Binder substitutions against a hemerythrin-like protein

The starting design is a 94-residue helical minibinder that lies against a mostly helical site on a hemerythrin-like domain-containing protein from Trichlorobacter lovleyi. Every structure and outcome here is computed, and none is measured.

Target sequence: MSSYSPLNTFGYVATQHLMPYDSRQARLISVLDAIIATADQVPPAELEHQIEDLLGNVLGQTASENVHMFTIDYLAYEDHKLDHFRICTTIAGIRCKAARALCIDDDLQTLRKLLSLHIDKHDQMLEQYLISGVQPYQCRQYQELYR

Starting binder: EDEEEEEIEEELEALLVIAKVMIKRSENADDEFRKNLIKLKNMVEQLLEEEKDDDDDDDEEVNRELIEKFIQKFINAFGSYDEFMEFLAEFDEN

Co-folded model of the target and the binder:
């Protein structure tokens, strides 16, 4: 009887093995670059499938990251989570366009920019907190409080 | 002017895709969680129908605000089963 984790469907999606943040983000970029490189060479149904798989993987990965950030009381949690949602809805929108056989080349480039910005800003901030223990907003607020 | 209405519909269509992908990926999840994901899908479909039915703009700002609040609550519940269940209970009462 699994009464110790009876409603662990979130954990089912989020219990995928946690890799270092660098490796996870590099994999996402690599997958997206492969989709971009072959988008005009694969059948439309395969392109839809690839985008849907990317969305599913990003949903699972971001859910796991959100649980981690919440568990450690990360002060930038809400901003980081919102950017996860923006990424997920962007991928979902691309999936909608692909299903309608619309051109998605520019949309895929925009997604790549969003992922790169997320890594360079939000993931970098989290990594610095994990290394240093200093919350990203706490330093600025701390100075204001004690001046 | 009509661009804000299309943006809201596109956001709801994106949420519908997300819900369907979550349902597809939850085949081995418990029945309660799957039922709640289906409720989410149905709620998004209902909001899309309401957006299309009221193309006149006298309720457009109110509908947009309700949809944005729904989306914000979905974001808050994103990645948390307990908050997701709470979120759906609020909408079932309405």
């Amino acid at each position: 009887m699994s009464s110790y984790s009876p409603l662990n469907t979130f954990g089912y999606v989020a219990t995928q093995h946690l890799m270092p943040y660098d490796s996870r983000q590099a994999r996402l970029i690599s997958v997206l670059d492969a989709i971009i490189a072959t988008a005009d060479q694969v059948p439309p149904a395969e392109l839809e499938h690839q985008i849907e798989d990317l969305l599913g993987n990003v949903l699972g990965q971001t859910a796991s990251e959100n649980v981690h950030m919440f568990t450690i009381d990360y002060l930038a949690y809400e901003d980081h989570k919102l950017d996860h949602f923006r990424i997920c809805t962007t991928i979902a929108g691309i999936r909608c366009k692909a299903a309608r056989a619309l051109c998605i080349d520019d949309d895929l480039q925009t997604l790549r920019k969003l992922l790169s910005l997320h890594i360079d800003k939000h993931d970098q901030m989290l990594e610095q907190y994990l290394i240093s223990g200093v919350q990203p907003y706490q330093c600025r607020q701390y100075q204001e409080l004690y001046r | 002017e009509d661009e804000e209405e299309e943006e809201i519909e596109e956001e709801l269509e994106a949420l519908l895709v997300i819900a369907k992908v979550m349902i597809k990926r939850s085949e081995n999840a418990d029945d309660e969680f799957r039922k709640n994901l289906i409720k989410l899908k149905n709620m998004v479909e209902q909001l899309l129908e309401e957006e299309k039915d009221d193309d006149d703009d006298d309720d457009e700002e109110v509908n947009r605000e309700l949809i944005e609040k729904f989306i914000q609550k979905f974001i808050n519940a994103f990645g948390s089963y307990d908050e997701f269940m709470e979120f759906l209970a609020e909408f079932d009462e309405n």

The binder's first helix lays A14, V17, I18 and V21 along a largely nonpolar strip including target L55, L59, C88, T89 and A92. At its edges, binder E13, K24 and R25 form salt bridges with target R100, E52 and D53, respectively. The third helix covers target F85, and binder F33 reaches a target loop at T9. Each mutant is compared with the parent sequence, meaning the best design so far, and substitutions always refer to the binder.

The first mutant is M43A+I71E+F78L. F78 sits against target L59 and C88, while M43 and I71 have no lasting target contact. The combination is predicted to be beneficial and becomes the parent sequence. L78 touches target L59 and F85 and makes a backbone hydrogen bond to target N66, while E71 rests on target F85. Leucine may fit this hydrophobic patch better than a rigid ring, though no substitution is tested alone.

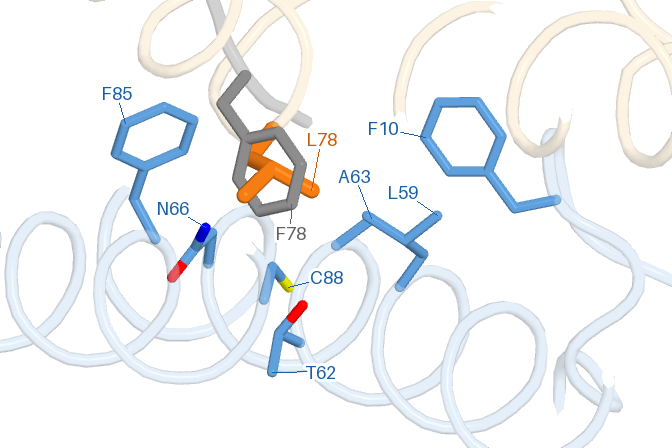
F78L near target L59, N66 and F85, with the old side chain gray, the new one orange and target residues blue. Throughout, dashed lines are the polar contacts of just the one model drawn; the text goes by what most predictions agree on, which may be fewer bonds.

In E10Q+N36D+G79A, only G79 meets the target, grazing N66, V67, Y77 and K81. This mutant underperforms in silico. A79 grazes the same residues, but binder F33 loses target T9 and binder M22 loses target F10. The added methyl may strain the binder's loop, although the contacts give no clear cause.

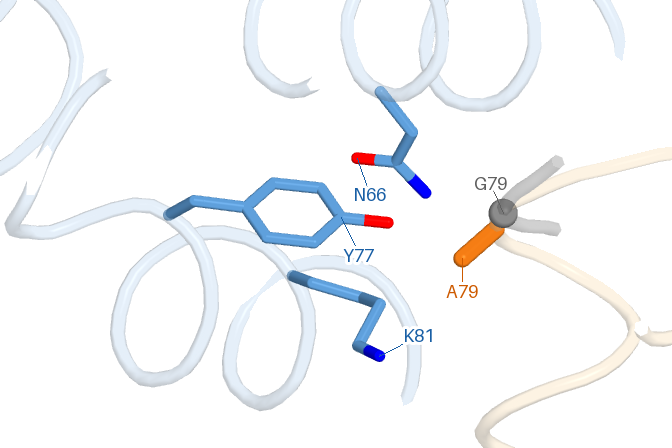
G79A beside target N66, Y77 and K81.

F33D+F74S+E83L replaces F33, which covers target T9 and F10, F74, which lies on target F85, and E83, which makes polar contacts with target Y77 and K81. It is predicted to be strongly deleterious. None of the new residues holds a contact, and the binder shifts. Trading two aromatic rings for small polar groups probably leaves too little nonpolar surface buried.

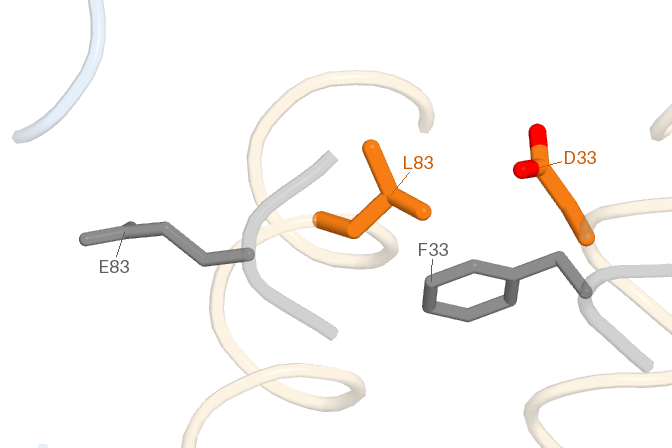
E83L and F33D, with the old binder overlaid on the new pose and no target residue close enough to draw.

Next comes M22Y+E71Y+L78M. In the parent sequence, M22 touches target F10 and L59, E71 touches target F85, and L78 spans target L59 and F85. The mutant underperforms badly in silico. The binder moves, Y22 keeps only target L59, Y71 stays on target F85, and M78 has no stable partner. Shape seems to matter here as well as hydrophobicity.

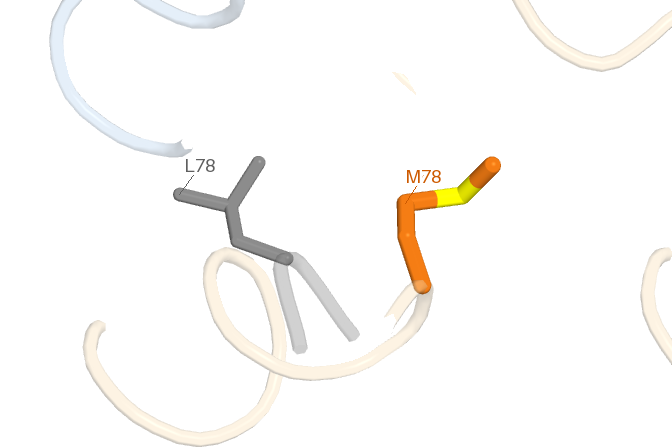
L78M, with the old binder overlaid on the new pose and no target residue within drawing range.

I18M+K24G+R25L+N28Q alters I18, which nestles against target C88, T89 and A92, both basic residues facing target E52 and D53, and N28, which brushes target L7. The predicted effect is severely deleterious, and no reliable binding arrangement emerges. Losing both positive charges opposite an acidic patch is a plausible cause, and glycine may also weaken the helix.

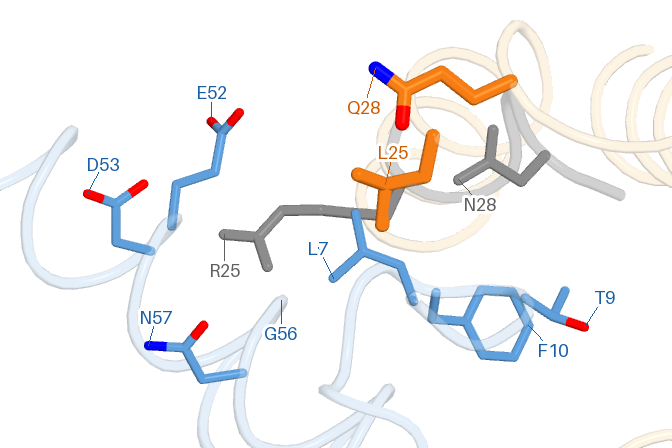
R25L and N28Q overlaid on the parent's pose, near target L7, F10, D53 and N57.

With E32Q+F33T+N36D, the only contacting residue replaced is F33, on target T9 and F10. The result is predicted to be deleterious. None of the three new side chains settles on the target. Threonine, like aspartate before it, is probably too short to reach the loop, though N36D also appeared in an earlier setback and may contribute.

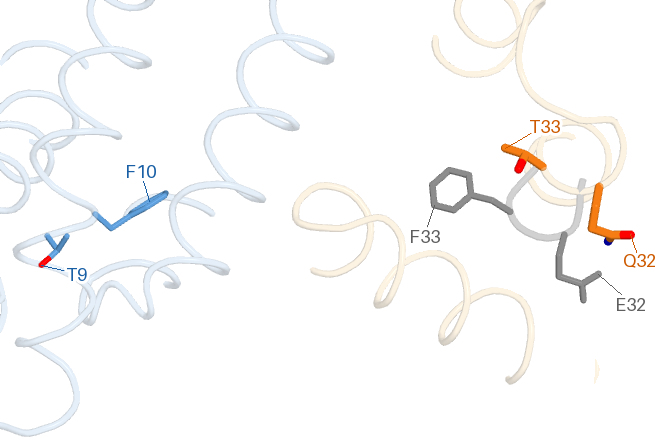
F33T and E32Q, with target T9 and F10.

R25L+E71F+L78T changes E71 and L78, both on target F85, along with R25, which pairs with target D53, hydrogen-bonds to target N57 and leans on target F10 and G56. It underperforms by a wide margin in silico. The model cannot place this binder with confidence. Leucine offers none of arginine's polar interactions, and threonine likely covers less of the hydrophobic patch than L78.

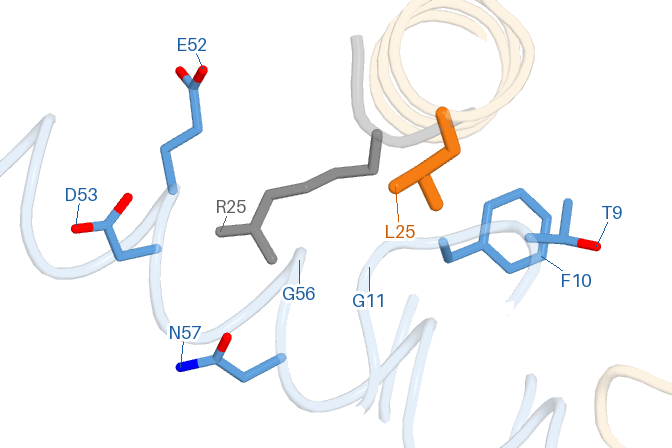
R25L overlaid on the parent's pose, near target F10, D53, G56 and N57.

In A14D+V17H+A29G+E71Q, the old A14 and V17 both sit on target A92, with V17 also touching target R95. A29 skims target T9, and E71 meets target F85. The set is predicted to be highly deleterious, leaving no dependable docked structure. The helices approach closely around target A92, so a charge and a bulky polar ring are probably hard to accommodate.

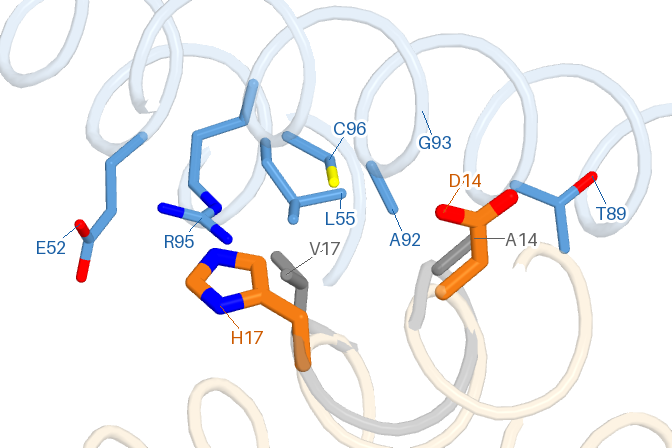
V17H and A14D near target T89, A92 and R95.

V17E+V21R+R25N+N76E replaces the valines lying on target A92 and R95 and on target E52, L55 and L59. It also removes R25 from target D53 and changes N76, which grazes target K81. In silico, it underperforms drastically and has no trustworthy placement. Although the new charges look complementary to target R95 and E52, they would occupy the nonpolar face of the binder's helix, where shedding water is likely costly.

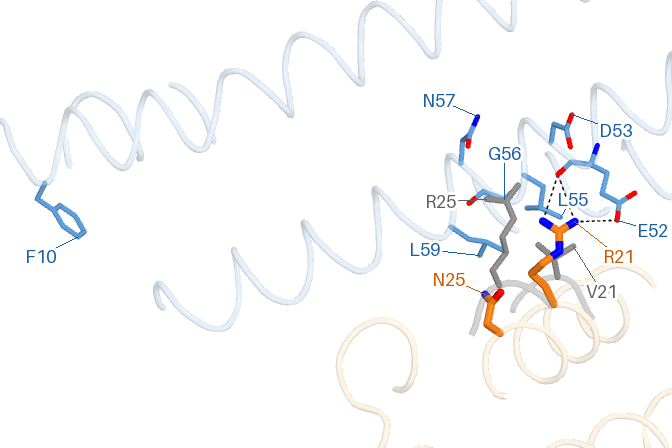
R25N and V21R near target E52, D53, L55 and L59.

V21A+K24L+R25Q acts on V21, over target E52, L55 and L59, and on the salt bridges from K24 and R25 to target E52 and D53. This is predicted to be strongly deleterious. A21 retains only target L55, L24 finds no partner, and Q25 hydrogen-bonds to the backbone of target G56. One neutral hydrogen bond apparently cannot make up for two ion pairs and the lost packing.

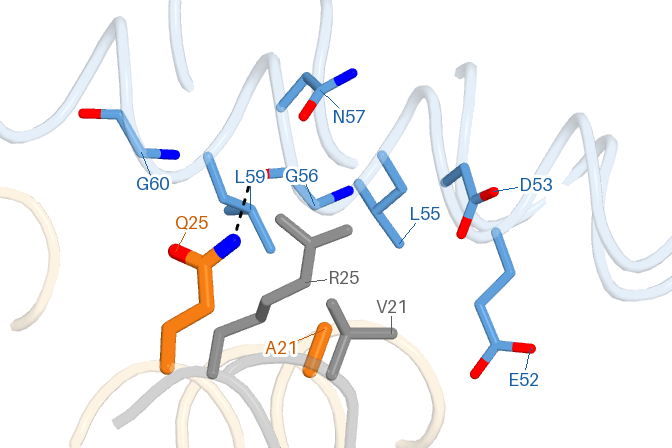
R25Q and V21A beside target D53, L55, G56 and L59.

The mutant V17A+S26A+A77L changes V17, on target A92 and R95, plus S26 and A77, which respectively touch and skim target F10. It underperforms sharply in silico. A17 only brushes the target, A26 and L77 hold no contacts, and binder M22 loses target F10 and L59. Valine may be filling space that alanine cannot, but the loosened packing around target F10 could matter as much.

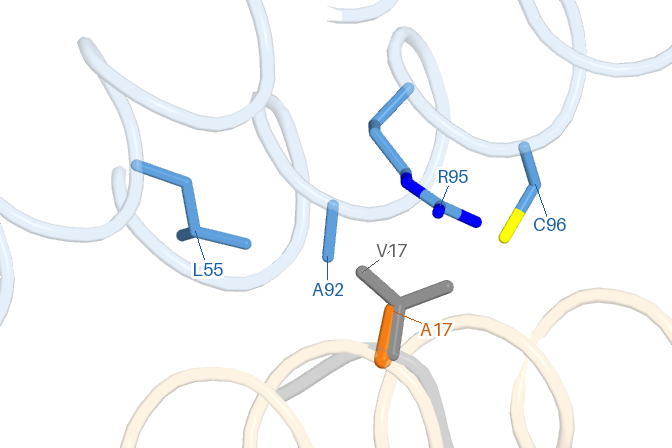
V17A with target L55, A92, R95 and C96.

E32Q+Y81P+E86G+F87M involves four residues with no persistent target contact in the parent sequence. It outperforms in silico and is carried forward as the new parent sequence. The new residues make no lasting contacts either, and the hydrogen bonds from binder L78 to target N66 and binder E83 to target Y77 disappear. The contacts do not explain the gain, which might arise from how the binder's fourth helix settles.

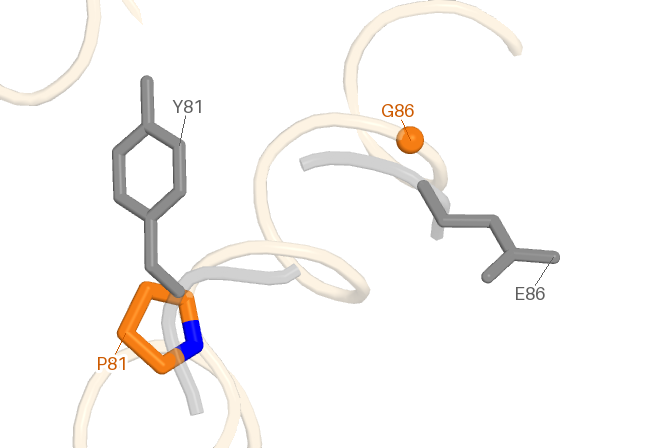
Y81P and E86G, with no target residue near enough to draw.

A14M+V21A+S26E+L37Y alters A14 on target A92, V21 on target E52, L55 and L59, and S26 and L37, which lie by target F10. The prediction is strongly deleterious. M14 adds a contact with target G93, but A21 again keeps only target L55, and E26 and Y37 make no stable contact. Binder M22 and R25 also lose target F10, suggesting that this end of the interface loosens.

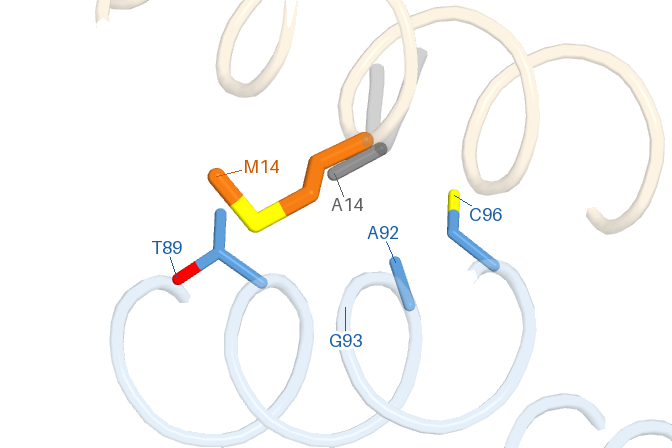
A14M facing target T89, A92, G93 and C96.

In I18R+M22W+R25K, the outgoing residues are I18 on target C88, T89 and A92, M22 on target F10 and L59, and R25 on target D53 and its neighbors. The mutant underperforms severely in silico, with no convincing bound structure. Arginine at 18 would bury a charge and tryptophan may crowd its site, so lysine's ability to replace R25 remains unsettled.

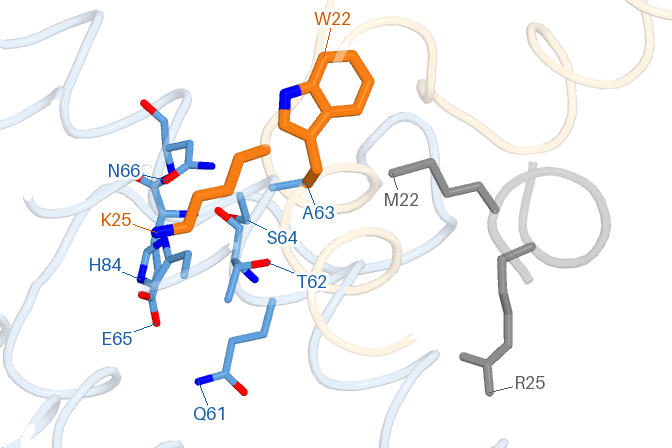
R25K and M22W overlaid on the parent's pose, with target residues including T62, A63 and N66.

K24R+E71M+L78Q changes K24, paired with target E52, E71, on target F85, and L78, now against target L59 and A63. It is predicted to be highly deleterious. R24 and M71 keep their predecessors' partners, but Q78 merely grazes target A63 and the binder shifts. A polar amide in leucine's hydrophobic seat is the likeliest culprit.

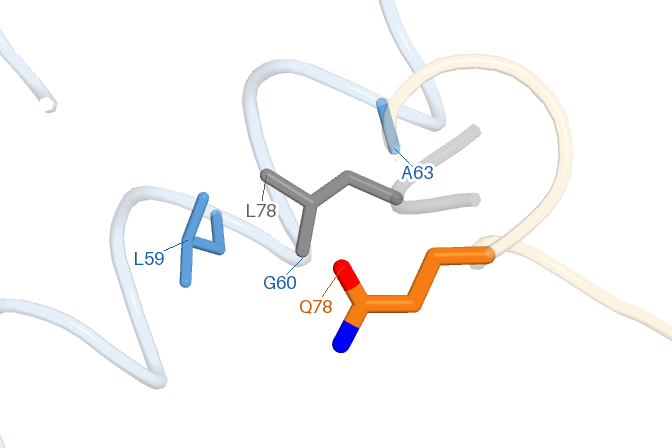
L78Q near target L59, G60 and A63, with the old binder overlaid on the new pose.

E13K+F74L+S80A replaces E13, salt-bridged to target R100, F74, on target F85, and S80, which brushes target Y77. This mutant underperforms in silico. L74 stays on target F85 and A80 picks up target F70, but K13 only skims target C96. Reversing the charge opposite an arginine probably costs more than the new packing returns.

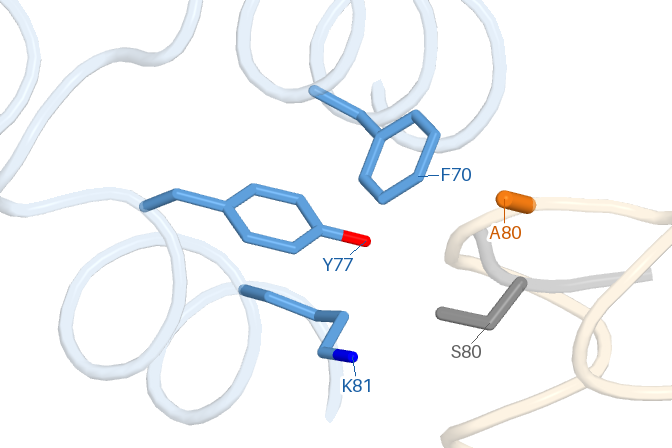
S80A with target F70, Y77 and K81.

The best design overall carries M43A+I71E+F78L and E32Q+Y81P+E86G+F87M. It greatly outperforms the starting design in silico, and its interface is predicted with confidence.

Final binder: EDEEEEEIEEELEALLVIAKVMIKRSENADDQFRKNLIKLKNAVEQLLEEEKDDDDDDDEEVNRELIEKFEQKFINALGSPDEFMGMLAEFDEN

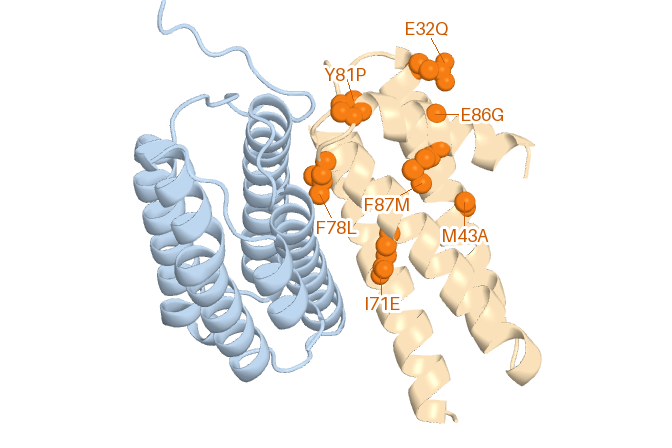
The final complex, with the target pale blue, the binder pale orange and side chains that differ from the start as orange spheres.

Since substitutions came in groups, the preference at any one position is an inference. The predictions favor a closely fitted nonpolar face on the binder's first helix: small A14 and branched V17 and I18 around target A92, V21 on target L55 and L59, and flexible M22 between target F10 and L59. Around that face they favor complementary charges, with binder E13 opposite target R100, K24 opposite target E52, and R25 opposite target D53.

Elsewhere, they favor aromatic F33 and small S26 at the target's F10 loop, hydrophobic F74 and I75 beside E71 on target F85, and leucine at binder position 78 against target L59 and A63. They disfavor burying charges in the central strip, shrinking the valines, enlarging M22, making positions 33, 74 or 78 polar, and giving up the salt bridges along the first helix.